Reshaping an antibody Fv against a Rhodococcus ANTAR domain protein

The target, an ANTAR domain-containing protein from Rhodococcus pyridinivorans: MTESHDPTPDAWALRDRDLIATAKGIVMLRENIDADRAVQRLLELSTQRRITVQELAAEIVASTYNETV

The starting Fv: VH: QVQLVQSGAEVKKPGSSVKVSCKAFGGTLSDLAISWVRQAPGQGLEWMGRIIPIRDRINYAQKFQGRVTLIADKSTNTAYMELSSLRSEDTAVYYCAGWEVEGPDTATEIWGQGTMVTVSS VL: DIQMTQSPSSLSASVGDRVTITCRASQGDFIVVAWYQQKPEKAPKSLIYANSKLFSGVPSRFSGSGSGTDFTLTISSLQPEDFATYYCQQDDGGLSTFGGGTKVEIK

HC and LC mark the binder's heavy and light chains, each numbered sequentially, not by an antibody scheme. All structures and binding outcomes here are computed, and none is measured.

The target site combines a helical surface, including Gln40, Leu43, Glu44, Thr47, Gln48 and Arg49, with a loop of Arg50, Ile51 and Thr52. Hydrophobic Ile20, Val39 and Val53 and acidic Glu55 complete it. The HC mainly faces the loop, where HC Glu109 and LC Asp91 form salt bridges with target Arg50, while the LC covers the helices. Each round modifies the incumbent, the best design so far.

Round 1 tries HC Ala33Asp/Arg57Lys/Trp99Phe. HC Ala33 rests against target Arg50, and HC Arg57 pairs with target Glu55. HC Trp99 lies against target Thr47, Gln48 and Arg50 and hydrogen-bonds to the Gln48 backbone. Computed against the incumbent, the result is strongly negative for binding. No reliable pose emerges, so the cause cannot be traced to one substitution.

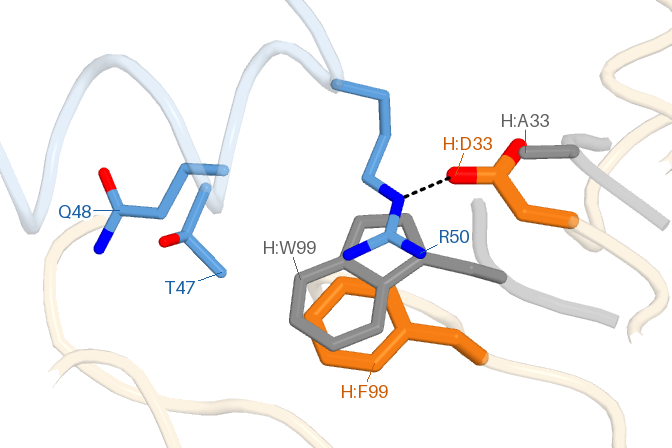
HC Trp99Phe and Ala33Asp beside target Thr47, Gln48 and Arg50, with old side chains gray, new ones orange and target residues blue. Each close-up shows one of several predicted models, with close polar atoms joined by dashes; the text follows the consensus of the predictions, so the two can differ.

Round 2 takes HC Ala33Asp alone, replacing the methyl group against target Arg50. This variant's predicted binding is stronger than the incumbent's. The aspartate keeps the packing and adds a salt bridge to that arginine, which probably outweighs losses elsewhere, including the HC Trp99 hydrogen bond. LC Tyr49 also gains a hydrogen bond to target Gln48. The substitution is carried forward.

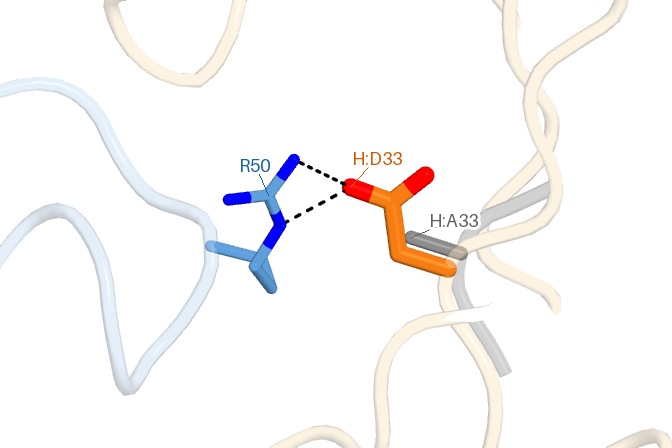
HC Ala33Asp beside target Arg50.

Round 3 combines HC Arg50Lys/Asp105Phe with LC Gly93Val. HC Arg50 sits near the like-charged target Arg50, HC Asp105 grazes target Arg41 and Gln48, and LC Gly93 skims the target loop. Adding these should make binding much weaker. With no dependable pose, contacts offer no explanation.

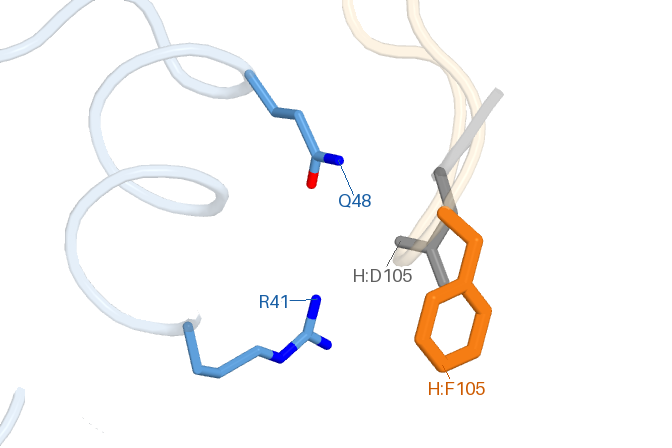
HC Asp105Phe, overlaid on the earlier pose, with target Arg41 and Gln48.

Round 4 tests HC Glu100Lys, in CDR-H3, where the glutamate only brushes target Gln48. This binder is predicted to bind far more weakly than the incumbent, and it finds no convincing pose. So faint a contact cannot explain that, but a new positive charge may suit this arginine-bearing site poorly or disturb CDR-H3 itself.

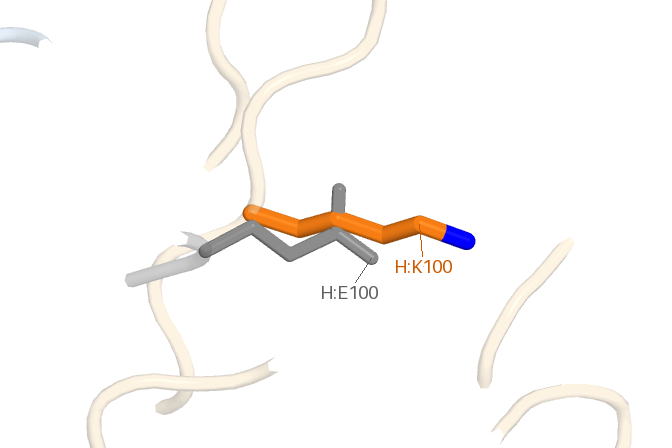
HC Glu100Lys, with no target residue close enough to draw.

Round 5 joins HC Glu102Asp to LC Val32Thr/Phe55Tyr. HC Glu102 lightly touches target Gln48 and Arg49, LC Val32 grazes target Leu43 and Thr47, and LC Phe55 has no lasting contact. Here, predicted binding gets worse. LC Thr32 packs against target Leu43, but neither other new residue holds a contact. Although the HC gains contacts with target Arg50, target Gln48 loses its links to HC Trp99 and LC Tyr49, possibly a poor exchange.

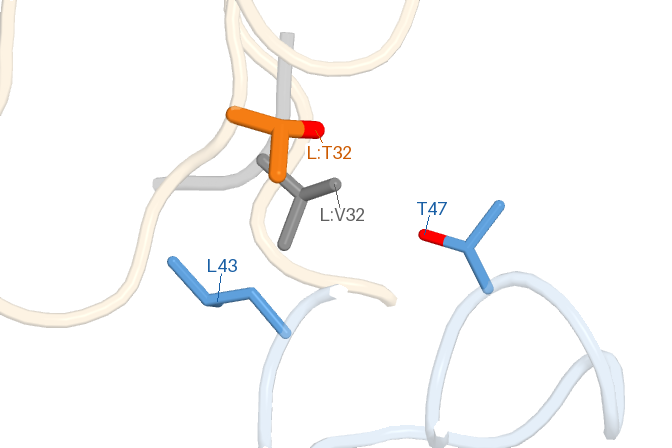
LC Val32Thr beside target Leu43 and Thr47.

Round 6 tries HC Arg57Glu/Asp105Asn with LC Asp92Tyr. HC Arg57 bridges to target Glu55, HC Asp105 brushes target Arg41 and Gln48, and LC Asp92 skims target Ile51, Thr52 and Val53. The computed outcome is sharply negative for binding, with no trustworthy pose. Facing target Glu55 with another acid is a plausible cause, though it is not tested alone.

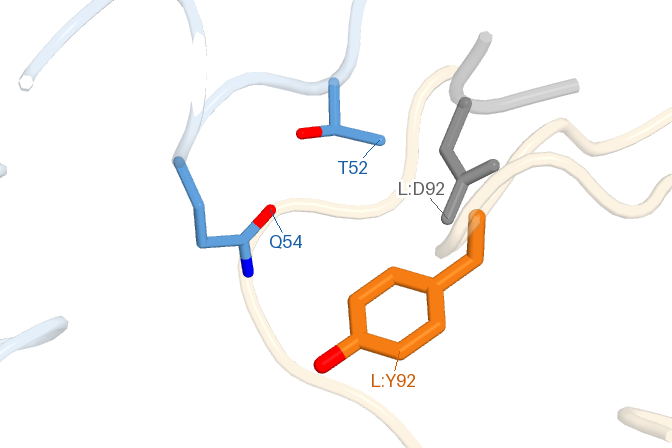
LC Asp92Tyr, overlaid on the earlier pose, with target Thr52 and Gln54.

Round 7 tests LC Val32Ala, where the valine just reaches target Leu43 and Thr47. The variant's modelled binding is stronger than the incumbent's. Alanine makes the same light contacts, so they do not explain the gain; an unbranched side chain may simply fit more easily against the helix. LC Ala32 joins the incumbent.

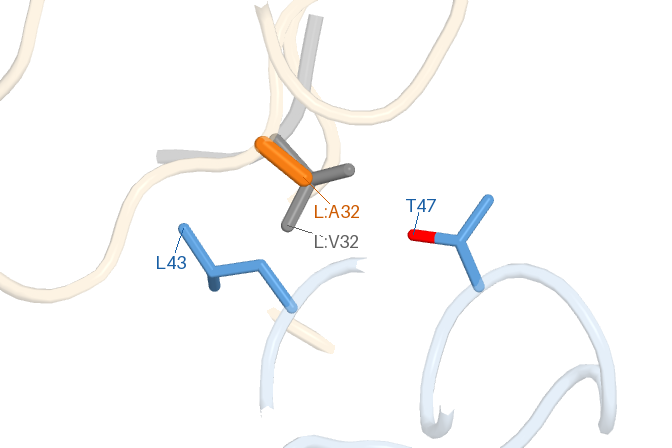
LC Val32Ala beside target Leu43 and Thr47.

Round 8 combines HC Trp99Met with LC Lys53Asn/Gly93Val. HC Trp99 lies against target Thr47 and Arg50, LC Lys53 against target Glu44, and LC Gly93 grazes target Thr52. Adding these is expected to weaken binding. LC Asn53 hydrogen-bonds to target Gln40 and Glu44, and LC Val93 packs into the target loop, but HC Met99 hardly reaches the tryptophan's partners. Losing the broad ring may cost more than the new contacts return, though no substitution is isolated.

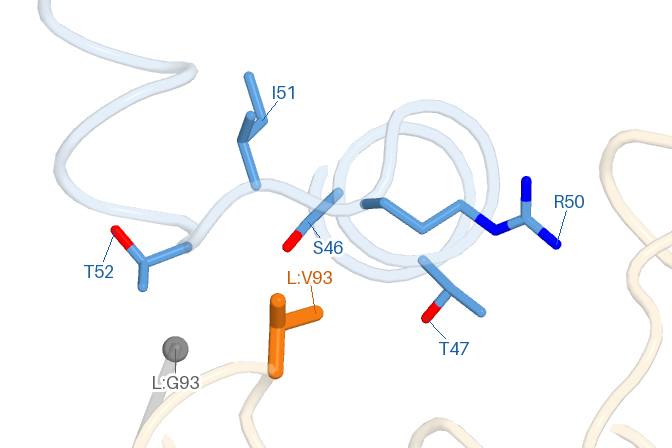
LC Gly93Val, with the old binder overlaid on the new pose, near target Arg50, Ile51 and Thr52.

Round 9 tests LC Phe30Asn, replacing a ring that sits on target Ile20 and Val39. This binder is predicted to bind about as strongly as the incumbent. Asparagine only skims those residues, along with target Leu43 and Val53, suggesting that the ring's hydrophobic packing contributes little on balance. The phenylalanine stays.

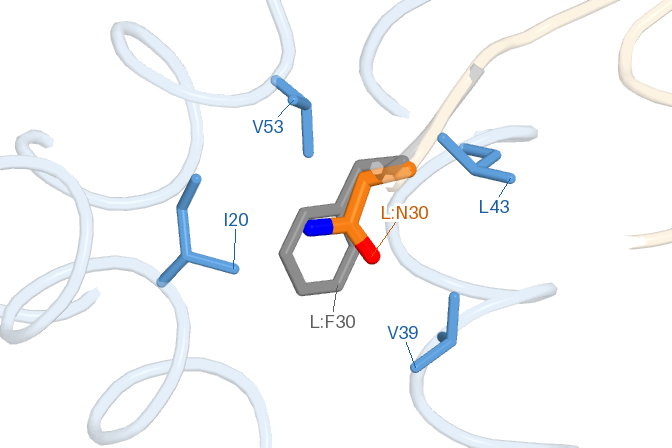
LC Phe30Asn among target Ile20, Val39, Leu43 and Val53.

Round 10 joins HC Glu102Tyr to LC Phe30Leu/Gly94Val. HC Glu102 brushes target Gln48, LC Phe30 covers target Ile20 and Val39, and LC Gly94 grazes target Thr52. This time, predicted binding gets much worse. LC Leu30 packs against target Ile20 and Val53, and LC Val94 keeps its faint contact. HC Tyr102 has no steady partner, and HC Val101 loses its packing on target Arg50. Since LC position 30 tolerates asparagine, the other substitutions are likelier causes.

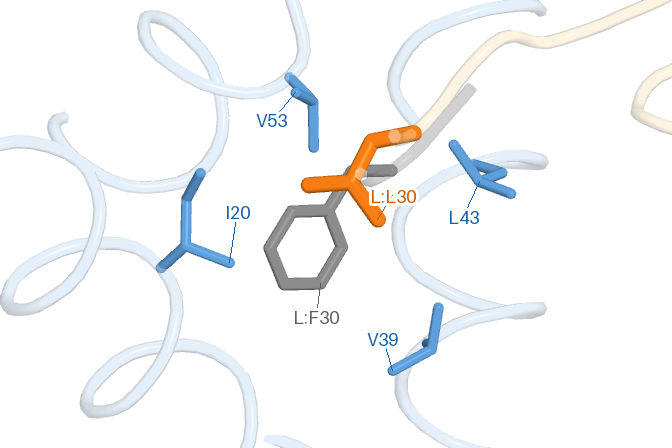
LC Phe30Leu among target Ile20, Val39, Leu43 and Val53.

Round 11 tests LC Gly94Thr, at the CDR-L3 glycine that grazes target Thr52. Computed against the incumbent, it is strongly negative for binding. The threonine holds no contact, LC Tyr49 loses its hydrogen bond to target Gln48, and LC Ala50 no longer packs against target Leu43. The effect appears indirect, perhaps a change in how the LC sits in this particular design.

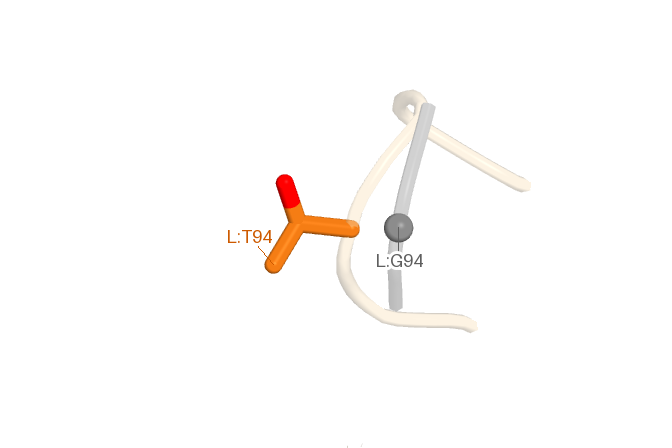
LC Gly94Thr, with the old binder overlaid on the new pose and no target residue close enough to draw.

Round 12 tests HC Arg55Asp. The arginine hydrogen-bonds to the backbone of target Arg49 and lies along target Ile51. The variant's predicted binding is far weaker than the incumbent's. Aspartate makes no steady contact, probably because it is too short and cannot donate that hydrogen bond. An acid near the target's arginines is therefore not automatically useful.

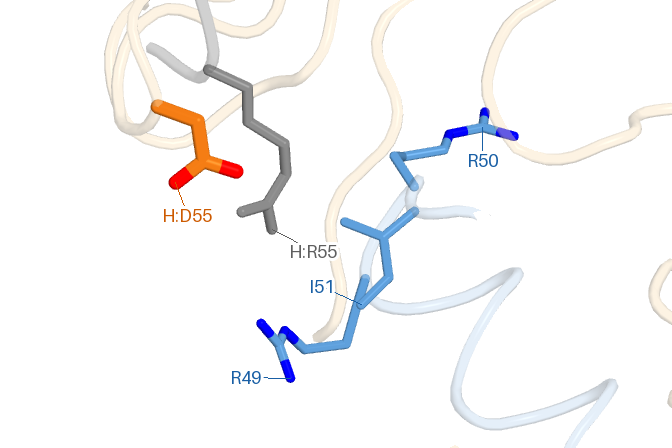
HC Arg55Asp beside target Arg49, Arg50 and Ile51.

Round 13 tests HC Asp33Glu, lengthening a residue that both packs and pairs with target Arg50. The substitution should leave predicted binding essentially unchanged. Glutamate keeps the salt bridge without the packing, which suggests that charge matters more here than exact length. The aspartate remains.

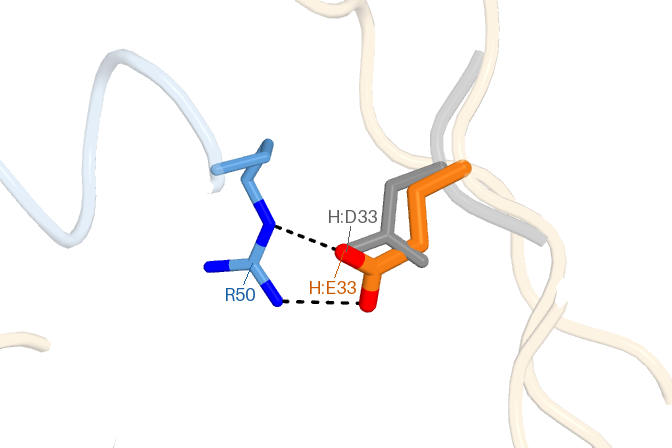
HC Asp33Glu beside target Arg50.

Round 14 combines HC Pro104Ser with LC Lys53Asn/Gly94Thr. HC Pro104 by now has no lasting contact, LC Lys53 rests against target Glu44, and LC Gly94 skims target Thr52. This binder is predicted to bind more strongly than the incumbent. LC Asn53 keeps the packing and adds a hydrogen bond to target Gln40, while HC Ser104 holds no contact and LC Thr94 only grazes target Thr52. The new bond may help, but no substitution can take sole credit. Threonine's poor showing alone and asparagine's presence in the round 8 set suggest that context matters. All three are carried forward.

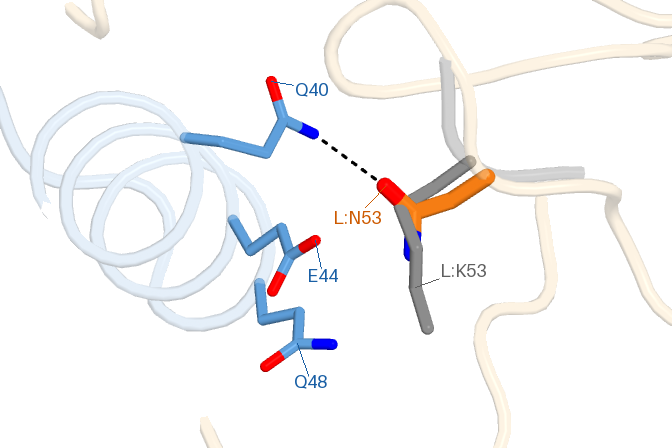
LC Lys53Asn beside target Gln40, Glu44 and Gln48.

Round 15 tests LC Ser52Asn, where the serine hydrogen-bonds to target Gln40. Predicted binding stays about where it was. Asparagine preserves the bond, so either small polar residue seems adequate. LC Asn51 gains a hydrogen bond to the same glutamine and LC Ala32 packs against target Leu43, without evident benefit. The serine is kept.

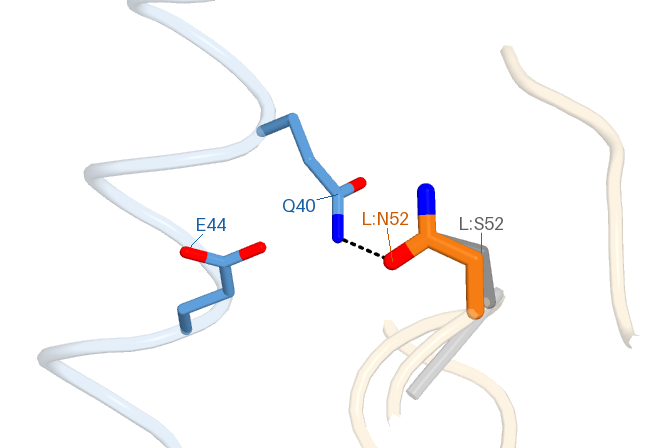
LC Ser52Asn beside target Gln40 and Glu44.

Round 16 joins HC Arg57Thr to LC Asn53Asp/Asp92Ser. HC Arg57 pairs with target Glu55, LC Asn53 engages target Gln40 and Glu44, and LC Asp92 brushes target Ile51 and Thr52. The computed result is heavily negative for binding. The pose moves, HC Thr57 and LC Asp53 hold no contacts, and LC Ser92 only grazes target Gln48. The HC also loses packing against the target loop. Removing a salt bridge and placing an acid by target Glu44 could both contribute.

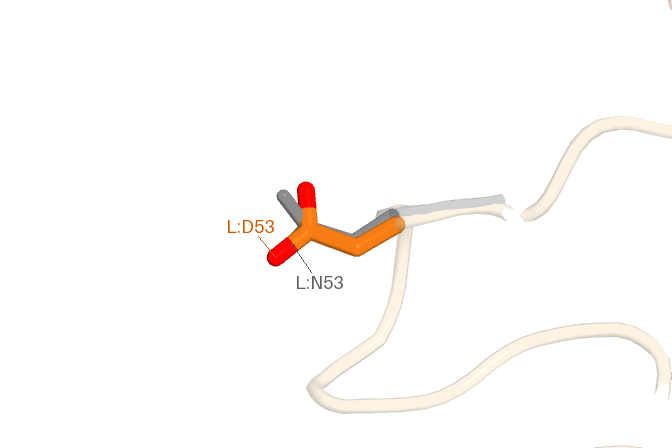
LC Asn53Asp, with the old binder overlaid on the new pose and no target residue close enough to draw.

The best design is the round 14 variant, carrying HC Ala33Asp/Pro104Ser and LC Val32Ala/Lys53Asn/Gly94Thr. Its interface is modelled with confidence, and its predicted binding is far better than that of the starting Fv.

Its sequence: VH: QVQLVQSGAEVKKPGSSVKVSCKAFGGTLSDLDISWVRQAPGQGLEWMGRIIPIRDRINYAQKFQGRVTLIADKSTNTAYMELSSLRSEDTAVYYCAGWEVEGSDTATEIWGQGTMVTVSS VL: DIQMTQSPSSLSASVGDRVTITCRASQGDFIAVAWYQQKPEKAPKSLIYANSNLFSGVPSRFSGSGSGTDFTLTISSLQPEDFATYYCQQDDGTLSTFGGGTKVEIK

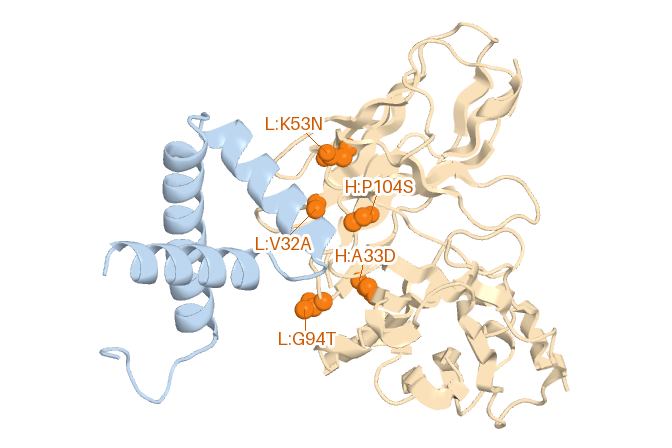
The whole final complex, with the target pale blue, the binder pale orange and side chains that differ from the start as orange spheres.

The predictions favor a binder built around target Arg50, with an acid of either length at HC 33, supported by LC Asp91 and by packing from HC Trp99 and Val101. They also favor long, basic side chains at HC 55, reaching the target's Arg49 backbone and Ile51, and at HC 57, pairing with target Glu55, although the latter is changed only in combinations. HC Glu102 pairs with target Arg49 in the best design.

Along the helix, the models favor small, neutral polar residues at LC 52 and 53 for target Gln40, LC Tyr49 against target Thr47 and Gln48, and alanine over valine at LC 32. LC 30 does not appear to need its ring. The clearest things to avoid are aspartate at HC 55 and lysine at HC 100, with more tentative warnings against replacing HC Trp99 or Arg57 or putting an acid at LC 53. Threonine at LC 94 is favored only as part of its combination.